A surface that mixes charged and greasy side chains poses an awkward problem: a binder has to cover the hydrophobic parts without stranding a charge or pressing like charges together. This site on the UPF0235 protein DRH97_03370, from Chloroflexota, was such a surface, with leucines, valines, acids and arginines spread across helices, loops and a strand.

The target sequence: MRFAWRSRTVRHITTGDIVADEERSRITARIQPNARRSEVMGFTAGVLQVRIAAPPIKGKANDELMRLLSDVLGVSKSNLAIEKGITGRKKTIVITGLGQDRVVTLLKGH

The starting binder, a 124-residue nanobody: EVQVVESGGGLVQPGGSLRLSCAASGFPSGSSILWMAWYRQAPGNQHERVAIIRIDGRIDYRDSVKGRFTISRDNAKNTGYLQMNSLKSEDTAVYYCATALKGPNPKIRVERYWGQGTQVTVSS

Folding the sequences together gives this model.
């Protein structure tokens, strides 16, 4: 497939030349900081609702968000990135190495 | 209370093998293990993850231990293992078992637990 390397989920450049598989998934999350506990609350209109037990200082809340998602999804923090670092409470997060359906399933508590 | 206890560390020569065990107990009703992992820390260094096994069976290894270390678990006993073969001096560290526990539904609340560590020393 000549355009497979444009895909965000799997990159295939040529057979025999590239051995690594990469999958990319994206979610949008709405963050509520200063919570008593860090919790994934579920999806509302396709947006993940997350409470974060960290102050609304950007670096600290983002670090705690990455820790929580790393645990829930079973991926390292290095496989998580904030693609859009929206200064408010809404962020787009890229997950490498885990497919979209699996990400959604895990974030629903399954 | 949740307890995590490591065992199986010791002194071995380069090229030797050790098997670490991690016994976890005291889980609250309705909770489940999201993952179990082995971390290590040498003096003056930060903790680094060596291997992880997840609830769905996915496993990842640090590049420097791939092919030499094998993580496994016995779900019936809530016990994890790290088989360490072809040990090198750079594997010398305190090894910690860690686990992440998901609380009961409907919200996903995650708590991490660590053991006390077990020393692994690889020396001639």
């Amino acid at each position: 497939m000549r355009f497979a390397w444009r895909s965000r989920t799997v990159r295939h450049i040529t057979t025999g030349d590239i051995v690594a598989d990469e999958e990319r998934s994206r979610i949008t999350a709405r963050i509520q900081p200063n919570a008593r506990r860090s919790e994934v609350m579920g999806f509302t209109a396709g947006v993940l609702q997350v409470r974060i037990a960290a102050p609304p200082i950007k670096g600290k809340a983002n670090d705690e968000l990455m820790r929580l998602l790393s645990d829930v999804l079973g991926v390292s923090k290095s496989n998580l990135a904030i693609e859009k670092g929206i200064t408010g409470r809404k962020k787009t997060i890229v997950i490498t190495g885990l497919g979209q359906d699996r990400v959604v399933t895990l974030l629903k508590g399954h | 209370e949740v307890q995590v206890v490591e065992s199986g560390g010791g002194l071995v020569q380069p090229g030797g093998s050790l098997r670490l065990s991690c016994a976890a107990s005291g889980f609250p009703s309705g909770s489940s293990i999201l993952w179990m992992a082995w971390y290590r820390q040498a003096p003056g260094n930060q903790h680094e993850r060596v291997a992880i096994i997840r609830i769905d069976g996915r496993i990842d290894y640090r590049d420097s231990v791939k092919g030499r270390f094998t993580i496994s678990r016995d779900n019936a006993k809530n016990t994890g293992y790290l088989q360490m073969n072809s040990l090198k001096s750079e594997d010398t560290a305190v090894y910690y078992c860690a686990t992440a526990l998901k609380g009961p539904n409907p919200k996903i609340r995650v708590e991490r637990y660590w053991g006390q560590g077990t020393q692994v020393t690889v020396s001639s």

Residues are numbered sequentially along each chain, not by an antibody scheme. Each step compared one substitution with the reference, meaning the best design up to that point. All structures and binding effects were computed rather than measured.

## Step 1: A100M

Binder A100, in CDR3, only grazed D71 on a target helix. In the presence of A100M, predicted binding appeared greatly diminished. The variant could not be placed reliably on the target, so there were no new contacts to inspect. Methionine may have been too long for the space available in this binding arrangement.

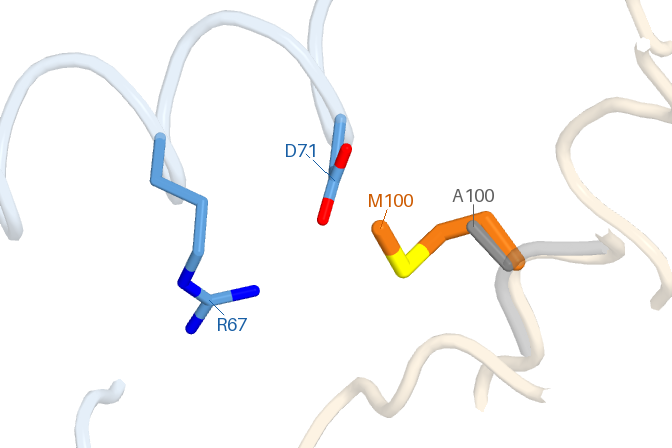
A100M, overlaid on the reference pose near target R67 and D71, with the old side chain in gray, the new one in orange and target residues in blue. These views use one predicted model apiece and draw its polar contacts as dashes; some don't hold up in repeat predictions, and the text doesn't count them.

## Step 2: I108R

Binder I108, in CDR3, nestled against target V40, V72, L107 and G109, and shared a backbone-to-backbone hydrogen bond with V40. Relative to the reference, I108R was predicted to bind far worse. No dependable complex emerged. A likely cause was the cost of bringing a long, charged side chain into a largely hydrophobic pocket.

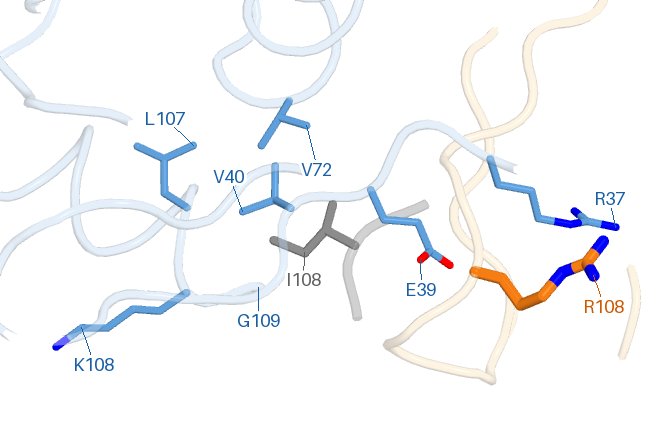
I108R, overlaid on the reference pose among target V40, V72, L107 and G109.

## Step 3: V110W

Binder V110, also in CDR3, rested against the target helix at L68 and D71. Per the model, V110W severely impaired recognition of the target, and the binding geometry became uncertain. Valine is compact, and a tryptophan ring probably could not fit so close to the helix.

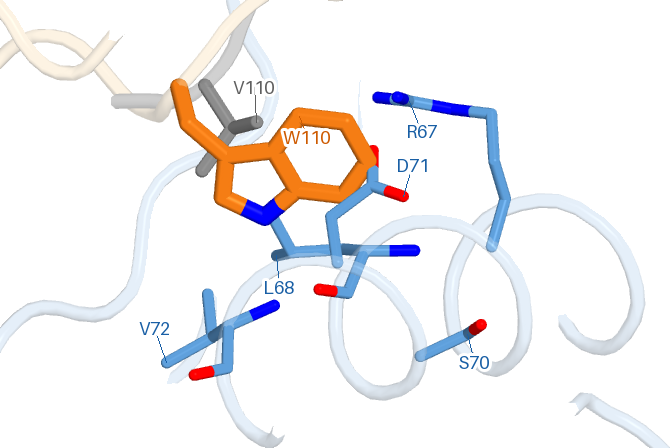
V110W, overlaid on the reference pose beside target L68, D71 and V72.

## Step 4: I108L

The I108L variant made a gentler change to the binder residue touching target V40, V72, L107 and G109. It was predicted to be much the weaker binder, with no trustworthy placement. Leucine matches isoleucine in size and greasiness but branches farther from the backbone, which suggested that shape mattered here as well as hydrophobicity.

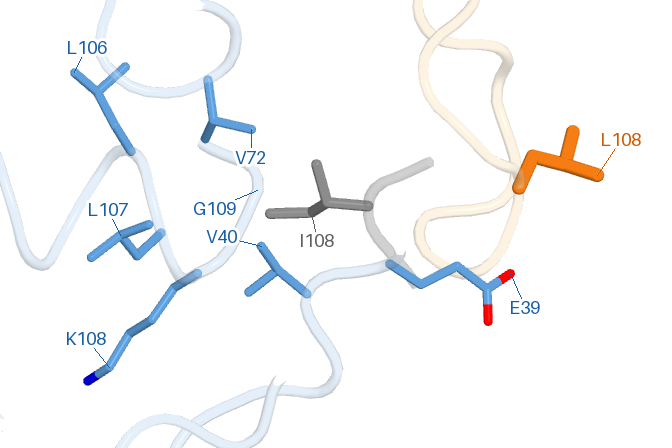
I108L, overlaid on the reference pose among target V40, V72, L107 and G109.

## Step 5: R112N

Binder R112, in CDR3, lay against target D71 and formed a salt bridge with it, although the positive charge of target R67 was nearby. With R112N, modelled binding fell sharply, and the complex was poorly defined. Short, neutral asparagine cannot make that bridge, whose value apparently exceeded any repulsion from R67.

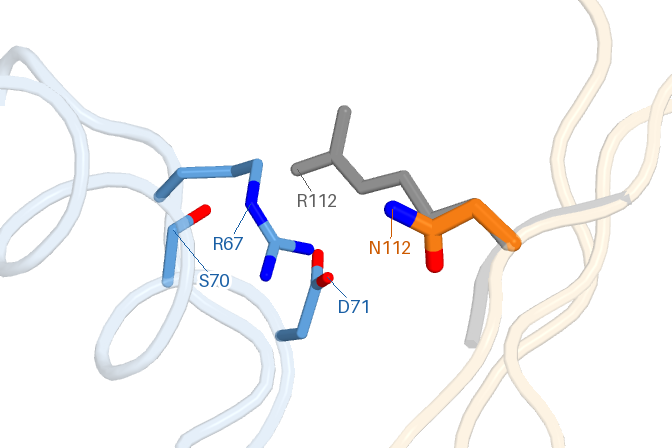
R112N, overlaid on the reference pose near target R67, S70 and D71.

## Step 6: W35R

Binder W35, in CDR1, both touched target D71 and hydrogen-bonded to it. Compared with the reference, W35R was expected to bind far worse. Arginine might seem a natural partner for aspartate, but no reliable structure resulted. Its flexible chain was probably a poor substitute for a broad ring with a rigidly held hydrogen-bond donor.

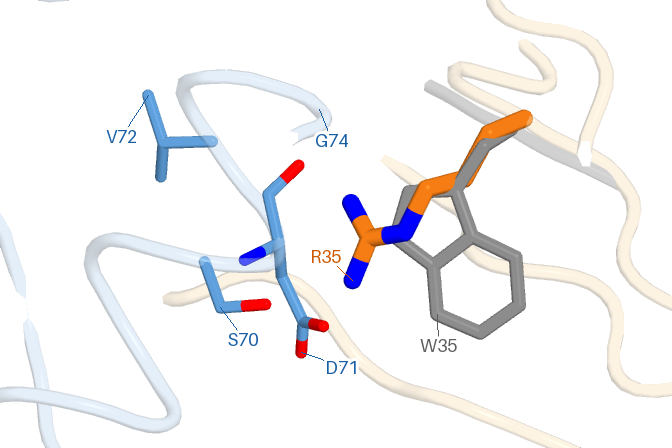
W35R, overlaid on the reference pose near target D71, V72 and G74.

## Step 7: R54Q

Binder R54, in CDR2, leaned on G74 in a target loop and hydrogen-bonded to its backbone. According to the model, R54Q left recognition about the same, so the starting design remained the reference.

Glutamine only brushed G74. Elsewhere, binder V110 moved from target L68 to V72, and binder R112 was no longer close to target R67. These adjustments may have offset the lost hydrogen bond, or the bond may have been worth little in this pose.

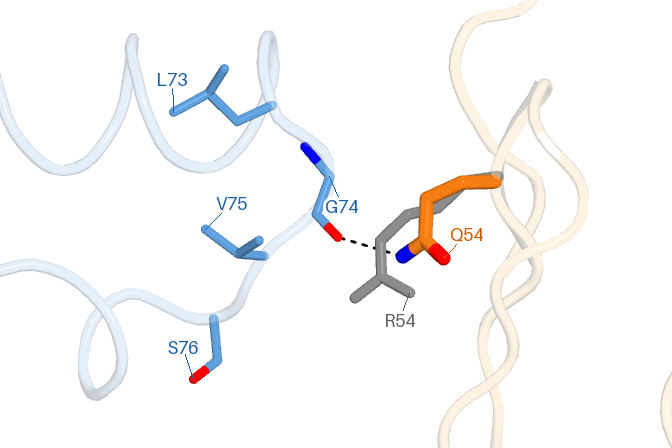
R54Q beside target L73, G74, V75 and S76.

## Step 8: R58S

Binder R58, in CDR2, hydrogen-bonded to the backbone of target L73 and touched L98, but sat near another positive charge, target R102. The R58S variant was predicted to be the stronger binder and became the reference.

Serine settled against R102, and the nanobody shifted. Binder L34 now met target V72, while binder W35 lay against target G74 and framework residue R49 hydrogen-bonded to that glycine's backbone. In exchange, binder W35, R54 and V110 lost their packing against target D71, G74 and L68, respectively. Relief of charge repulsion plausibly drove the gain, though the rearranged contacts could also have contributed.

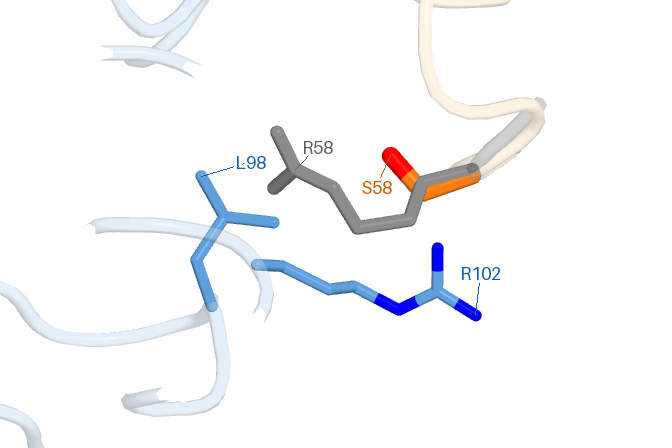
R58S near target L98 and R102, with the old binder overlaid on the new pose.

## Step 9: K107A

Binder K107, in CDR3, touched M41 on the target strand and lay close to positively charged target R51. In the presence of K107A, predicted binding appeared enhanced, and the substitution was carried forward with R58S.

Alanine kept the M41 contact and added one with target E39, although binder L34 lost touch with target V72. A methyl group seemed enough to fit against the strand, without lysine's unfavorable charge.

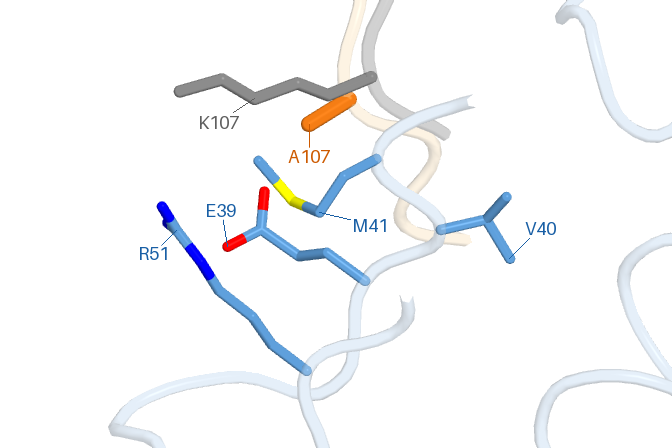
K107A beside target E39, V40, M41 and R51.

## Step 10: D56Q

Binder D56, in CDR2, formed a salt bridge with target R102 and touched L106 on the same helix. Relative to the reference, D56Q was predicted to bind worse and was not kept.

Glutamine contacted target T105 and L106 and hydrogen-bonded to the backbone of H110, but the salt bridge was gone. The added neutral contacts apparently did not repay the loss of a charged partner for R102.

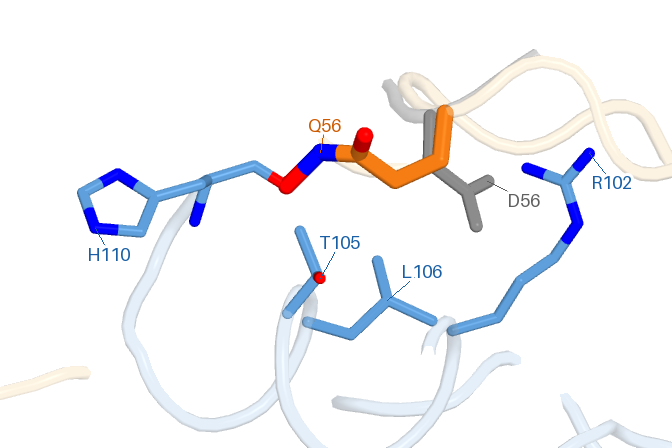
D56Q near target R102, T105, L106 and H110.

## Step 11: W35N

By now, binder W35 hydrogen-bonded to the backbone of target D71 and covered G74. Per the model, W35N badly impaired recognition, leaving no convincing bound arrangement. Asparagine can donate a hydrogen bond, as arginine can, so both results pointed to a need for tryptophan's particular reach and flat surface.

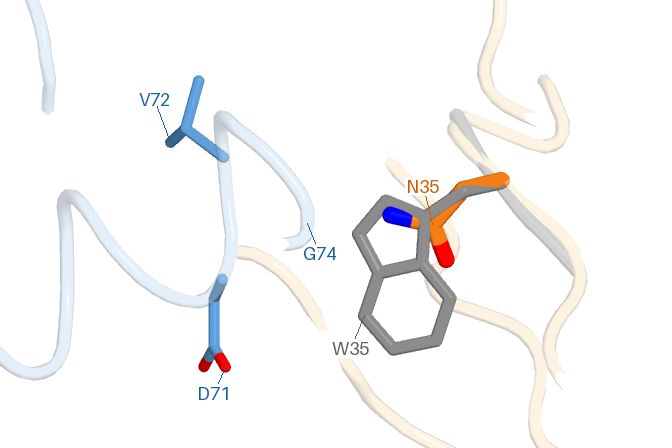
W35N, overlaid on the reference pose near target D71, V72 and G74.

## Step 12: A107W

Binder A107 sat against target E39 and M41. Built from the reference, the A107W variant was computed to be the weaker binder, so alanine stayed.

Tryptophan kept both contacts and reached target R51, while binder R109 and R112 gained packing against target E39 and D71, respectively. These additions did not explain the decline, though accommodating the bulky ring may have carried a cost.

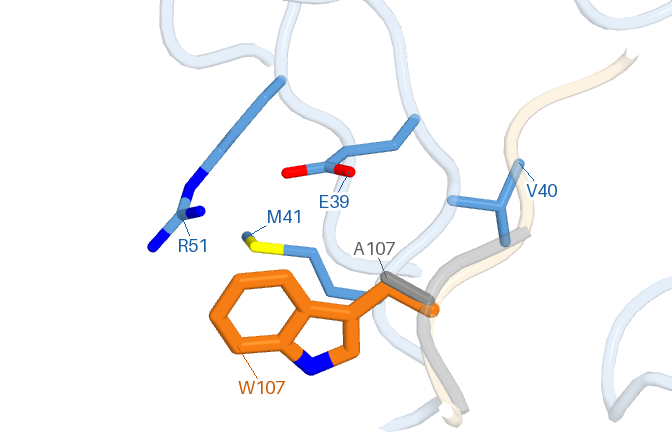
A107W beside target E39, V40, M41 and R51.

## Step 13: A100M

In the reference carrying R58S and K107A, binder A100 had no persistent contact with the target. With A100M added, predicted binding appeared enhanced, and this variant became the reference.

Methionine reached target D71, while binder V110 gave up its contact with that residue. The same substitution had been strongly disfavored in step 1. Perhaps the shift that accompanied R58S had opened room for a longer side chain, although the comparison did not separate the influence of R58S from that of K107A.

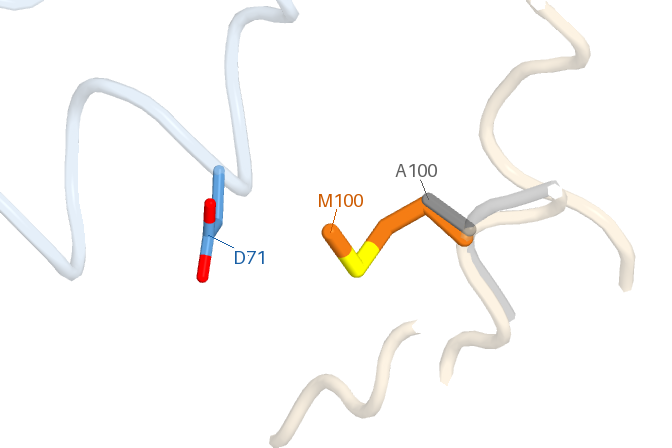
A100M beside target D71.

## Step 14: M100G

Binder M100 now rested on target D71, and M100G removed its side chain entirely. Against the reference, the variant was predicted to bind far worse.

Glycine made no lasting target contact, and the nanobody changed position. Lost packing probably contributed, and glycine's backbone freedom may also have loosened CDR3.

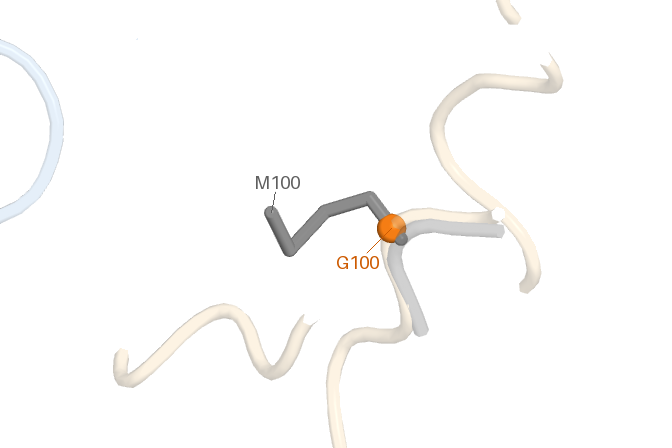
M100G, with the old binder overlaid on the new pose and no target residue close enough to draw.

## Step 15: L101I

Binder L101, next along CDR3, did not consistently touch the target. In the model, L101I left recognition essentially intact. Isoleucine made no regular contact either, which probably explained why this swap mattered so much less than the reverse one at binder position 108. The reference kept leucine.

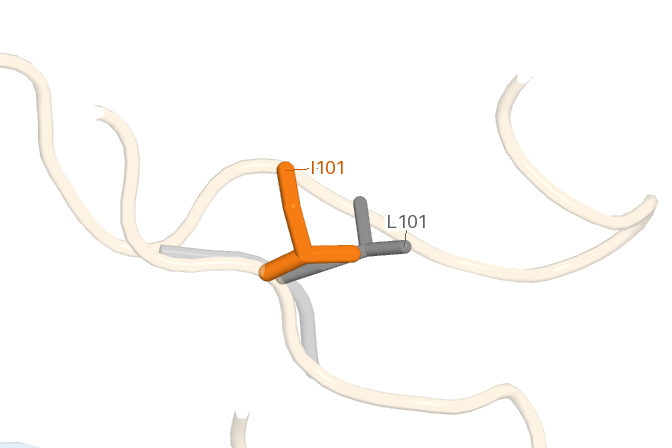
L101I, with no target residue close enough to draw.

## Step 16: R54I

In the current pose, binder R54 hydrogen-bonded to the backbones of target L73 and G74 and lay against L98. The R54I variant was predicted to be the weaker binder by a wide margin.

Isoleucine instead touched target R102 and L106 in a shifted complex. Binder D56 lost its salt bridge to R102 and its contact with L106, and binder I52 left target G74. New contacts from binder L34 to target L106 and binder D56 to target T105, plus a salt bridge from binder R109 to target E39, apparently could not compensate. Arginine's hydrogen bonds may have been holding CDR2 in place.

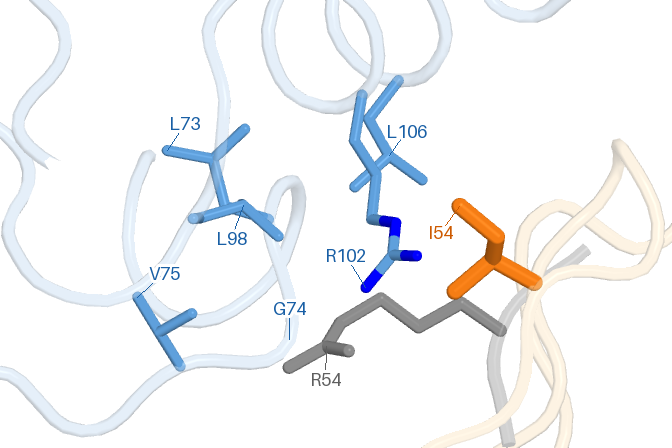
R54I among target L73, G74, L98, R102 and L106.

## Step 17: R54L

R54L replaced the same binder arginine, which engaged target L73, G74 and L98, with leucine. In its presence, computed binding appeared greatly diminished, and the reference stood.

Leucine only skimmed target L73, G74 and L106. The pose again moved, with binder R109 gaining a salt bridge to target E39 and binder D56 losing target L106. Neither leucine nor isoleucine has a side chain that can hydrogen-bond. Glutamine's earlier tolerance could have reflected its polarity, or the smaller role of this position in the starting pose.

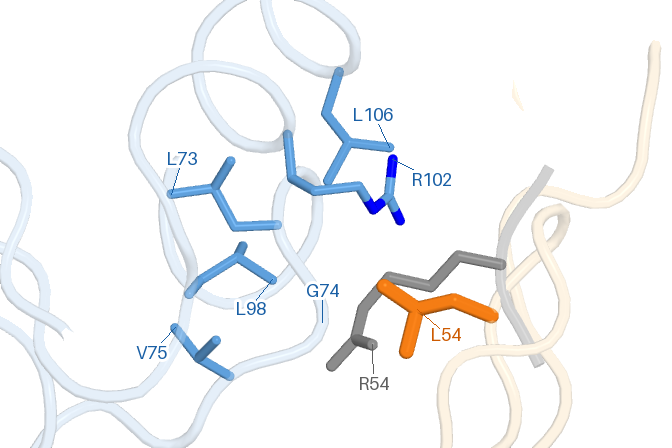
R54L among target L73, G74, L98, R102 and L106.

## The resulting design

The best design in the series carried R58S, K107A and A100M. It was predicted to bind far better than the start, with a confidently modelled interface.

Its sequence: EVQVVESGGGLVQPGGSLRLSCAASGFPSGSSILWMAWYRQAPGNQHERVAIIRIDGSIDYRDSVKGRFTISRDNAKNTGYLQMNSLKSEDTAVYYCATMLKGPNPAIRVERYWGQGTQVTVSS

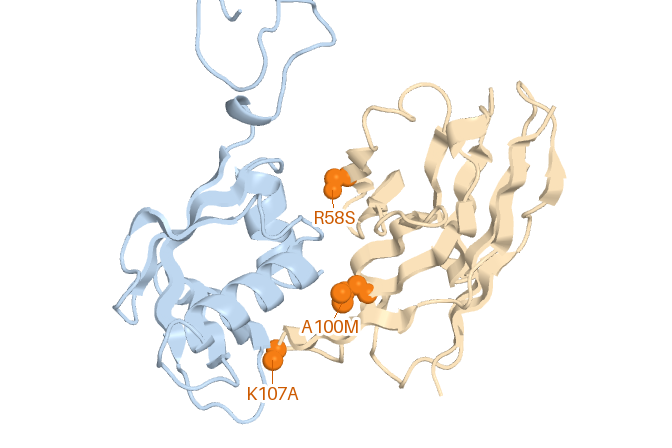
The final complex, with the target in pale blue, the binder in pale orange and the side chains that differ from the start as orange spheres.

## What this target wants

The predictions favored a closely fitted hydrophobic anchor: isoleucine at binder position 108, seated among target V40, V72 and L107, where even leucine fared badly. Nearby, compact valine was preferred to tryptophan at binder position 110.

Along target D71 to G74, they favored tryptophan at binder position 35 for packing and hydrogen bonding, arginine at 112 for a salt bridge, and arginine at 54 to engage the backbone. Methionine at binder position 100 helped only with the other two substitutions in place.

Near the target's arginines, the predictions preferred an acid or a small neutral side chain: binder D56 and S58 facing target R102, and binder A107 on the strand near target R51. The things to avoid were positive charge at binder positions 58, 107 and 108, bulky rings at 107 and 110, purely hydrophobic replacements at 54, glycine at 100, and trading the salt bridges at 56 and 112 for neutral amides.